The target is a peptidylprolyl isomerase from Pterygota, the winged insects.

Target sequence: MEAENSKPLENGTAERINESEPQEDGKEEWLDVLGSGQIKKKVLVEGEKDTRPQRSDVCEVKIEGRLQDGTVIEKCDNLVLSAMEGEAIQGVDIVLTLMDLGERCLLEIGPRFAFGSIGRAAENSFPAVPGDATVFYTLELLSSRPEDELESLPLTERRKIGNRKRERGNWWYGRGENTLAIQCYRRALDYLDEAVGGIQVEPDNAVDDPDKEEKDNLLLHILEDRLKVYNNLAAAQLKIGSFDAALMSVENVLRCQPNNVKALFRKAKVLSEKGENQAASEVLERITILDPENKTVFVELKKERMRAKERTQGEKNLYQKMMGTKSSQSPSKQKKVDRGSRSKLPWGVVAGSMAAVVAGMVAYRLKFI

Starting minibinder: MSRRERRRREEYREELLARLEELFNLIEEYIKELIEDFRENGGSSIDEPFAQYILSFIVRLLFDMEEVIEELAELE

Folding the sequences together gives this model.
């Protein structure tokens, strides 16, 4: 009796909103995009042949997402996305690259390529998405064009695009998707960073420029937006263990805002994760001066001081051992376990050009060692 | 070159090294995702849309790595 080989197609014959759609063309059947049943696509309106987006193309889409019972979880008549840059759930981003201009399609997306086991909290007047939900999308590709060259964009457009990508990064970060968040933040920085991307802001603010005050205000706003990105980027970098990158991100904030308590606390956290416990305690001590009512900082300072003391005692114990075993073999300079760690570098990379790049990186490290 | 220039050059080198390690970590995460897909879903072809999707991220990151490596070499 159980027709469980696929999902229940009907909600017990009860009338559903998505079933009230008029007749479909009926020519196209559901296509199993991945072969695993996790993304299914049905074309409702064919688009213009050979017009599929390329990576980083700027696409405008009409999108509506629903639960199986028809509940609307997402709707936007004019959503702007950069294709294949993680600016939508994976099922939508993958399918977008398979759509022709003007195409309209239905999607059935399993939870792995949608909202996963954690689902989504209610947001923007749309209800929550439960964990492990299959979701149903209507997607229409309204326009597609190549990404503009950064040097050709006015500062107002650079700021608009950068902030769009920053907000997407924030969305991924709030979900704990740190890799996708970092990617979005790095793309945002391509648009917001004066030193990268070729913004021509320095040479001189010609005294006779009639737009100087407005341009200076815009540059200040761009700086403020950039610091927001670096602050959140550092948090995501810390989560994936990119500690040196996280420090650089924090320092970009601190150069402009040397007393930013949030950035200082992140700096201390990163230093602690690197085992630099004395340096972490020095940063925390500075925070206690800036925010003396913050009991959490005092607790963390005590922890770091204890860790620094333990590290010093451990170094003393090792030195005493070495003094007693000077003529022993296998100098402790060797990390035989590190050879095992070293072998991890070639383990996951077998694709063509990736192997060449990995070999280059290994050669580079050996040169510096 | 001046001491100030040497210090700026060394700071930039450290920034490039930090970026390089970040790029490596990101590539590792994407490779792990691809491997998990092959294990769980029988995704055995590089031509599959999901494999191509993930590879596009990896390829972009590899180009970024190449740029960083070239810039490090120029500091030598």
């Amino acid at each position: 009796m159980e027709a469980e080989n696929s999902k229940p197609l009907e909600n017990g014959t009860a009338e559903r909103i998505n079933e009230s759609e008029p007749q479909e063309d009926g020519k196209e059947e559901w296509l199993d995009v991945l072969g695993s049943g996790q993304i299914k696509k049905k074309v409702l309106v064919e688009g213009e042949k050979d017009t599929r987006p390329q990576r980083s193309d700027v696409c405008e889409v009409k999108i509506e997402g629903r639960l199986q019972d028809g509940t609307v979880i997402e709707k936007c008549d004019n959503l702007v996305l950069s294709a294949m840059e993680g600016e939508a759930i994976q099922g939508v981003d993958i399918v977008l690259t398979l759509m022709d201009l003007g195409e309209r399609c239905l999607l059935e997306i399993g939870p792995r390529f949608a909202f996963g086991s954690i689902g989504r909290a209610a947001e923007n007047s749309f209800p929550a998405v439960p964990g492990d939900a299959t979701v149903f999308y209507t997607l229409e590709l309204l326009s597609s064009r190549p990404e503009d060259e950064l040097e050709s964009l006015p500062l107002t457009e650079r700021r608009k695009i950068g902030n769009r990508k920053r907000e997407r990064g924030n969305w991924w970060y709030g979900r704990g998707e740190n890799t996708l968040a970092i990617q979005c933040y790095r793309r945002a920085l391509d648009y917001l960073d004066e030193a990268v991307g070729g913004i021509q802001v320095e040479p001189d603010n010609a005294v006779d420029d009639p737009d100087k005050e407005e341009k200076d205000n815009l540059l200040l706003h761009i700086l403020e937006d950039r610091l927001k990105v670096y602050n959140n980027l550092a948090a995501a970098q810390l989560k994936i263990g990119s500690f040196d990158a996280a420090l650089m991100s924090v320092e970009n904030v601190l150069r402009c805002q040397p007393n930013n308590v949030k950035a200082l606390f992140r700096k201390a956290k990163v230093l602690s994760e690197k085992g630099e416990n004395q340096a972490a305690s020095e940063v925390l001590e500075r925070i206690t001066i800036l925010d003396p009512e913050n009991k959490t900082v005092f607790v963390e300072l005590k922890k770091e001081r204890m860790r620094a003391k333990e590290r010093t005692q451990g170094e003393k114990n090792l030195y005493q051992k070495m003094m007693g075993t000077k003529s022993s073999q296998s100098p402790s300079k060797q990390k035989k376990v590190d050879r095992g760690s070293r072998s991890k570098l070639p383990w996951g990379v077998v694709a063509g050009s990736m192997a060449a790049v990995v070999a280059g990186m290994v050669a580079y490290r050996l040169k510096f060692i | 070159m001046s001491r100030r220039e040497r210090r700026r050059r060394e700071e930039y080198r450290e920034e490039l090294l930090a970026r390089l390690e970040e790029l490596f970590n990101l590539i590792e995460e994407y490779i792990k995702e691809l491997i998990e897909d092959f294990r769980e879903n029988g995704g055995s072809s590089i031509d599959e849309p999901f494999a191509q999707y993930i590879l596009s991220f990896i390829v972009r990151l590899l180009f970024d790595m190449e740029e960083v490596i070239e810039e490090l070499a120029e500091l030598e």

All structures and binding changes here are computed predictions, unconfirmed by measurement.

## Mutant 1

The binder's first helix takes R13Y, R19A and F24Y. R13 has no stable partner, R19 lies against target R186 despite their shared charge, and F24 grazes target M361.

With these installed, the binder is predicted to be far inferior. No reliable bound arrangement emerges, so contacts cannot explain the loss. The starting sequence remains the working design.

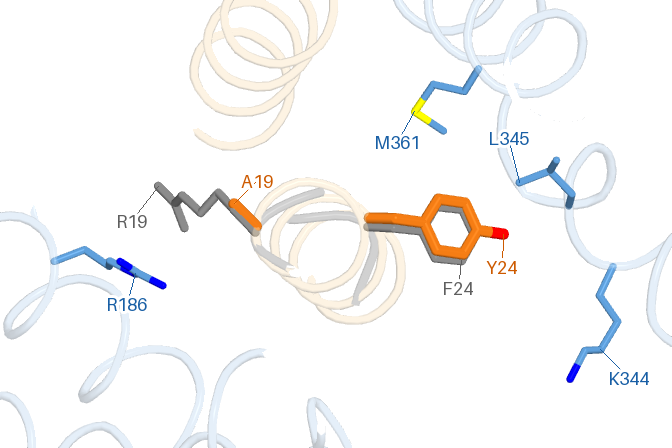
F24Y and R19A overlaid on the earlier pose near target R186 and M361, with old side chains gray, new ones orange and target residues blue. Only one of the repeated predictions is pictured each time, with dashes for its possible hydrogen bonds; the discussion ignores those that don't recur across predictions.

## Mutant 2

The second helix takes F57N, R60Y, L61N and I69F. F57 rests on target M84 and E85, while R60 sits near the positive target residues R55 and R187. L61 and I69 only brush the target.

If tested, this mutant should come out ahead, and it becomes the working design. In a shifted pose, N57 hydrogen-bonds to target R55, Y60 lies against that arginine, and F69 meets target A351. Replacing charge repulsion with polar and aromatic contacts plausibly helps, though no edit can be credited alone.

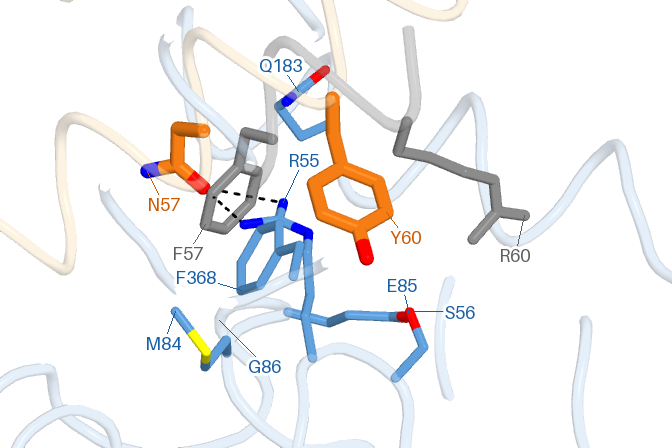
F57N and R60Y beside target R55, M84, E85 and Q183.

## Mutant 3

The edits are E21I, L62V and E66M. Binder E21 hydrogen-bonds to the backbone of target F243, D244 and A245. L62 skims target V358, and E66 has no lasting contact.

The predicted effect on binding is strongly unfavorable. The pose moves and I21 loses hold of the target, although M66 reaches target A355. Backbone NH groups at the start of a helix welcome a carboxylate, and isoleucine's inability to accept their hydrogen bonds is a likely cause.

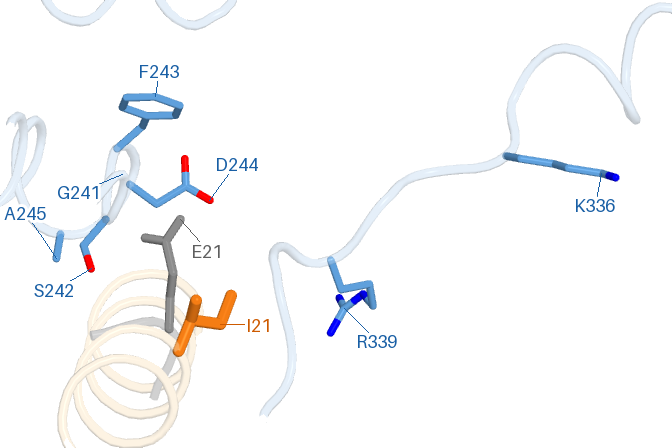
E21I near target S242, F243, D244 and A245.

## Mutant 4

This mutant combines A18S, E22D, E48L and E76R. Binder A18 touches target D244. E22 lies against target I182, forms a salt bridge with R186 and hydrogen-bonds to Q237. E48 and E76 contribute little or no contact.

The bottom line is much poorer predicted binding. In an altered pose, S18 meets target A245, and D22 bonds to target Q237 and S242 but loses I182 and R186. Which change drives the loss is unclear.

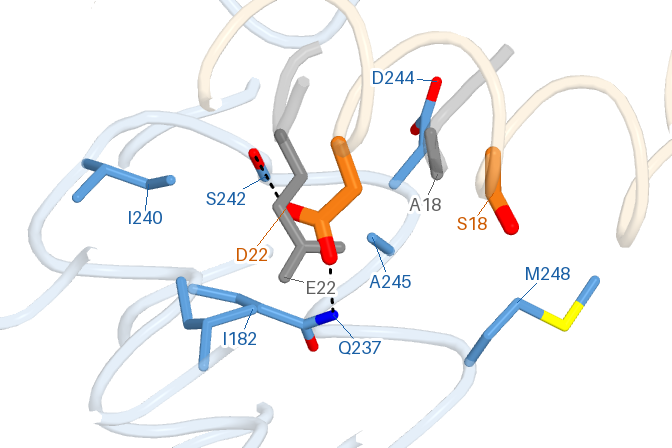
E22D and A18S among target I182, Q237, S242, D244 and A245.

## Mutant 5

The edits are I46D, P49N and Y53M. Binder I46 is a loop residue without a steady partner. P49 nestles against target V33, L34 and L98. Y53 covers target M84, D93 and I94, hydrogen-bonding to D93.

With these in place, the model expects a far weaker binder and finds no convincing pose. Asparagine probably suits the greasy patch poorly, and methionine lacks tyrosine's ring and hydroxyl.

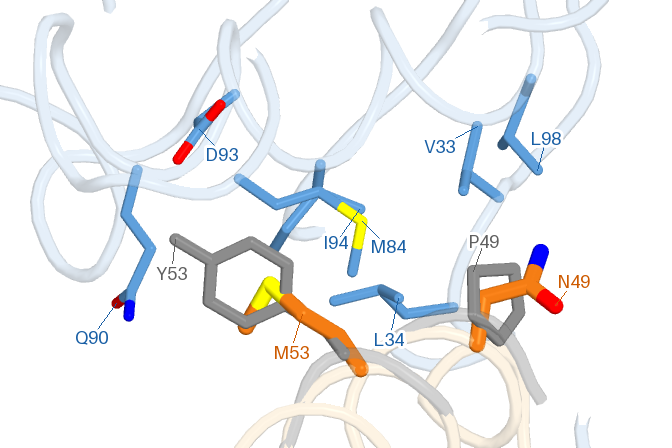
P49N and Y53M overlaid on the earlier pose near target V33, L34, M84, D93, I94 and L98.

## Mutant 6

Y30W is paired with S44Q. Binder Y30 leans on target T179 and Q183, while S44 sits unengaged in the loop.

This pair is expected to outperform the working design, and it is carried forward. W30 extends to target L180 and hydrogen-bonds to target Q183, which now also bonds with binder N57 and N61. Since Q44 gains no firm contact, the likelier contributor is tryptophan, with its broader ring and NH donor.

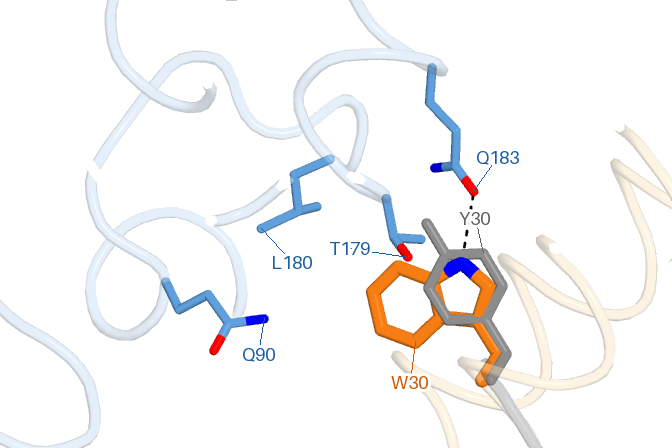
Y30W against target T179, L180 and Q183.

## Mutant 7

The edits are E22L, E33K, L62N and F69V. Binder E22 and E33 form salt bridges with target R186 and R112, respectively. L62 grazes target V358, and F69 currently has no stable contact.

The modelled effect is highly unfavorable. The pose shifts, both salt bridges vanish, and L22 keeps only target I182. Stripping acidic partners from both arginines may account for the drop.

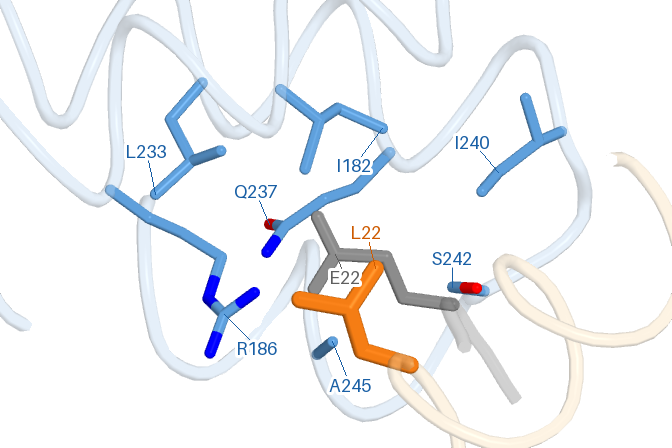
E22L near target I182, R186 and Q237.

## Mutant 8

This mutant carries R13W, E14L, A18L and F63Y. Binder A18 fits against target D244 and A245, and E14 brushes target M248. R13 and F63 have no regular partners.

The upshot is poorer predicted binding. Both leucines reach target M248, but binder E21 loses its bonds to the backbone of target F243 and D244. The bulkier L18 may pry its neighbor away.

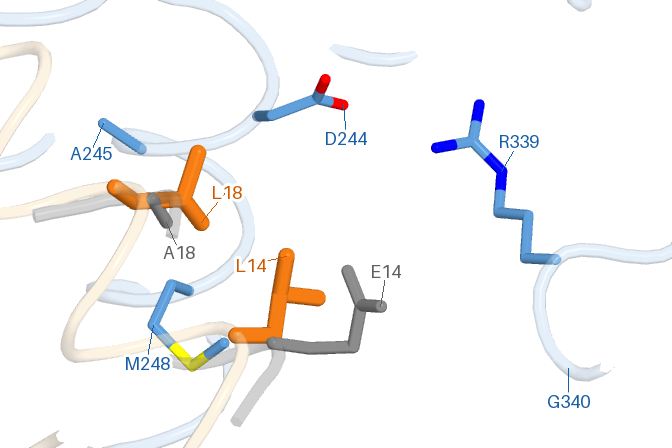
A18L and E14L beside target D244, A245 and M248.

## Mutant 9

The edits are E14R, F50Y and Q52D. Binder F50 sits among the hydrophobic target residues L34, I94 and F113. E14 lightly touches target M248, and Q52 makes no persistent contact.

With these installed, the binder is predicted to fare far worse. It settles into no dependable pose, leaving the cause unresolved.

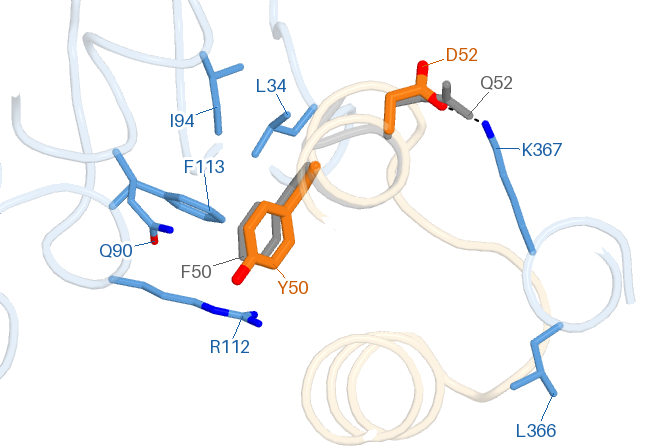
F50Y and Q52D near target L34, I94, R112 and F113.

## Mutant 10

Here the edits are E21Y, E22L, N25L and E66D. Binder E21 bonds to the target backbone from F243 to A245, E22 to target R186 and Q237, and N25 to target S242. E66 is unengaged.

If tested, this mutant should fall far behind the working design. No credible complex is modelled. Dismantling a whole cluster of hydrogen bonds is the probable reason, consistent with mutants 3 and 7.

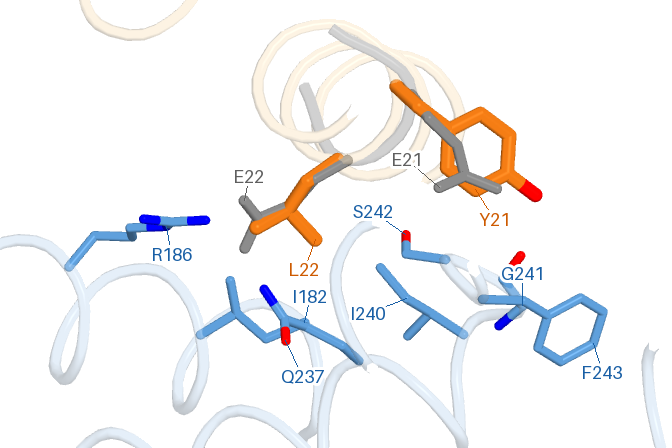
E22L and E21Y overlaid on the earlier pose near target R186, Q237, S242 and F243.

## Mutant 11

The edits are R13L, I46Q, S56E and A73M. Of the old binder residues, only S56 has a steady contact, a hydrogen bond to target R55.

The computed effect on binding is unfavorable. E56 rests against target M84 without forming a salt bridge to R55, and the other new residues make glancing contact at most. Serine's short reach may suit this spot better than an opposite charge does.

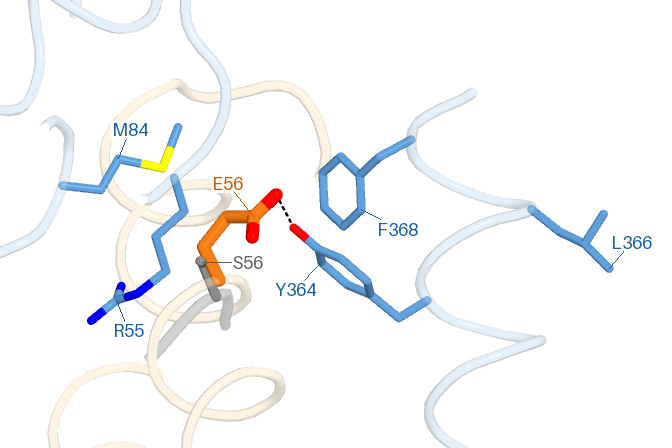
S56E beside target R55 and M84.

## Mutant 12

R13V accompanies F50M. Binder R13 remains without a partner, while F50 contacts target L34, I94 and F113.

The net prediction is weaker binding. M50 keeps the same neighbors, but binder P49 loses target L34, and binder E33 loses its salt bridge to target R112. A flexible chain may brace this region less well than a ring, though R13V could also contribute.

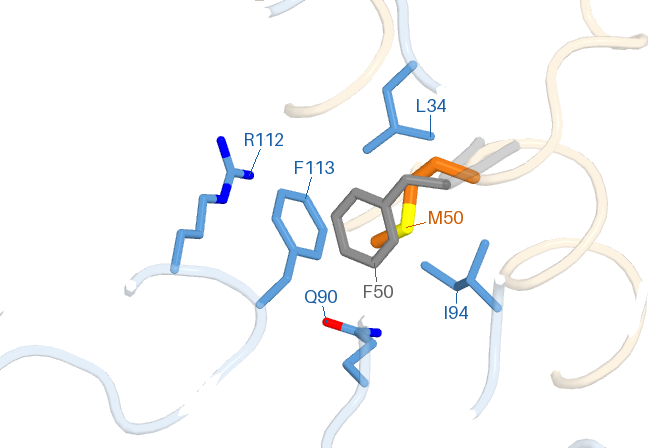
F50M among target L34, I94, R112 and F113.

## Mutant 13

E22D returns, this time with F63M. Binder E22 engages target I182, R186 and Q237, while F63 has no steady contact.

With both installed, the binder is predicted to be roughly equivalent, so the working design stays. D22 bonds to target Q237 and S242, and the pose adjusts so that binder Y60 and N61 engage target R186. This may offset the lost salt bridge, and it suggests that E22D alone does not explain mutant 4.

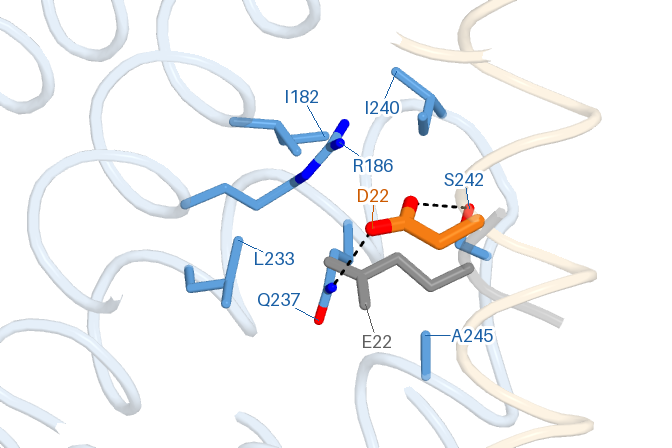
E22D near target R186, Q237, S242 and A245.

## Mutant 14

The edits are Y60Q and E76G. Binder Y60 lies along target R55, and E76 is the free chain end.

This mutant is expected to finish about level with the working design, which is retained. Q60 also rests against target R55, so an aromatic ring appears unnecessary here.

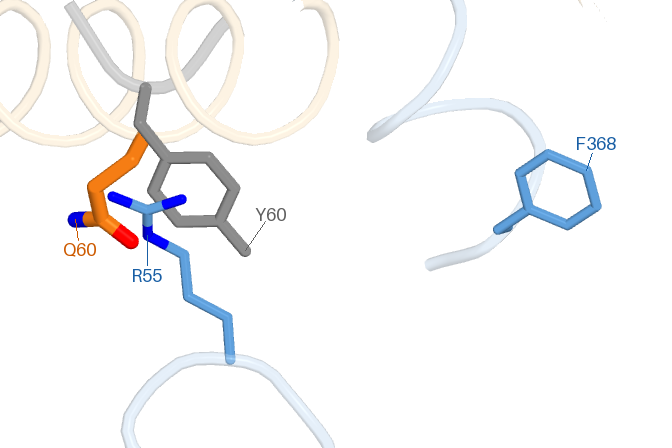
Y60Q beside target R55 and F368.

## Mutant 15

The edits are E11F, E14R and E48S. Binder E11 has no stable contact, while E14 and E48 just brush target M248 and L34, respectively.

The predicted effect is favorable, and this becomes the working design. F11 spreads across target M248, E251, N252 and R255. Binder R14 and A18 also meet M248, and binder E15 bonds to target N252. Extending the interface along this target helix probably helps, although the edits are not tested separately.

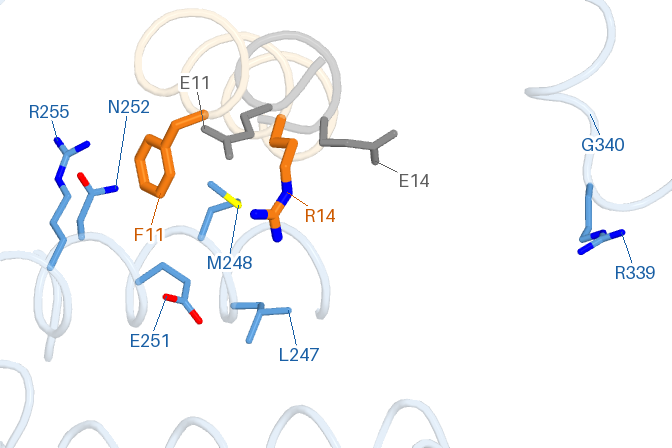
E11F and E14R along target M248, E251, N252 and R255.

## Mutant 16

This mutant combines Q44F, D47K, F50Y and L62I. Binder Q44 skims target L34 and G35, and D47 is unengaged. F50 occupies the patch at target L34, I94 and F113, and L62 touches target V358.

The bottom line is essentially unchanged predicted binding, and the edits are not kept. Y50 preserves the ring's contacts, and I62 adds target A359. With F50Y tolerated here and E14R already adopted, suspicion for mutant 9 falls on Q52D or on that particular combination.

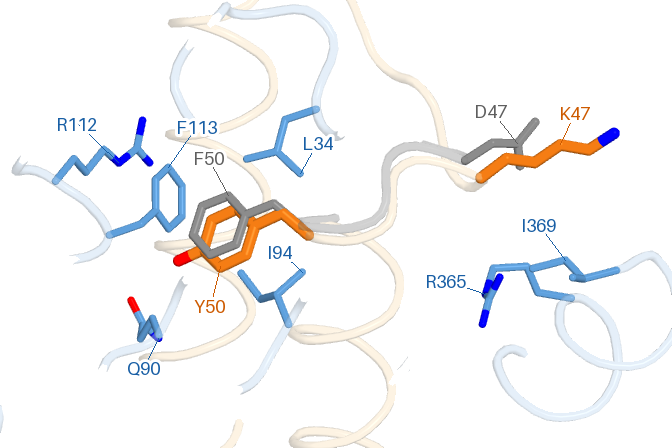
F50Y and D47K near target L34, I94, R112 and F113.

## What the predictions favor

The best design overall is mutant 15, predicted to bind far better than the start. It carries E11F, E14R, Y30W, S44Q, E48S, F57N, R60Y, L61N and I69F.

Final sequence: MSRRERRRREFYRRELLARLEELFNLIEEWIKELIEDFRENGGQSIDSPFAQYILSNIVYNLFDMEEVFEELAELE

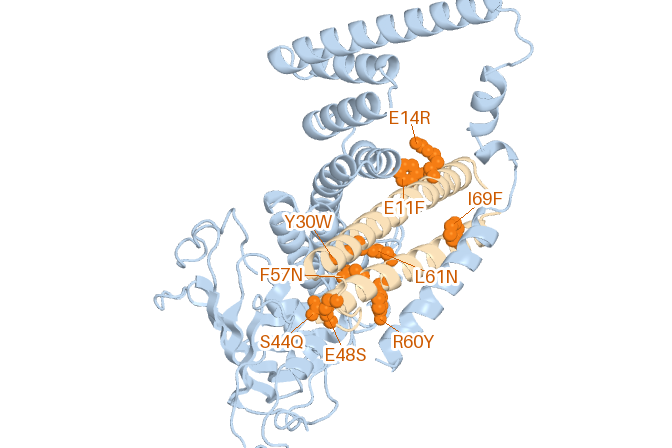
The final complex, with the target pale blue, the binder pale orange and changed side chains as orange spheres.

On the binder's first helix, the predictions favor an aromatic residue at 11 over target M248, a small one at 18, and tryptophan at 30 beside target Q183. Between them lies a polar cluster: E21 for the target backbone at F243 to A245, an acid at 22 for target Q237, and N25 for target S242. Binder E33 pairs with target R112.

On the second helix, they favor P49, an aromatic ring at 50, and Y53 against the largely hydrophobic surface around target L34 and I94. Target R55 and Q183 appear to suit neutral hydrogen-bonding partners at binder positions 56, 57 and 61, with tyrosine or glutamine at 60.

Since every mutant combines edits, the cautions are inferences too. Avoid hydrophobic replacements in the polar cluster, bulk at 18, a positive charge at 33, glutamate at 56, and loss of the rings at 50 and 53.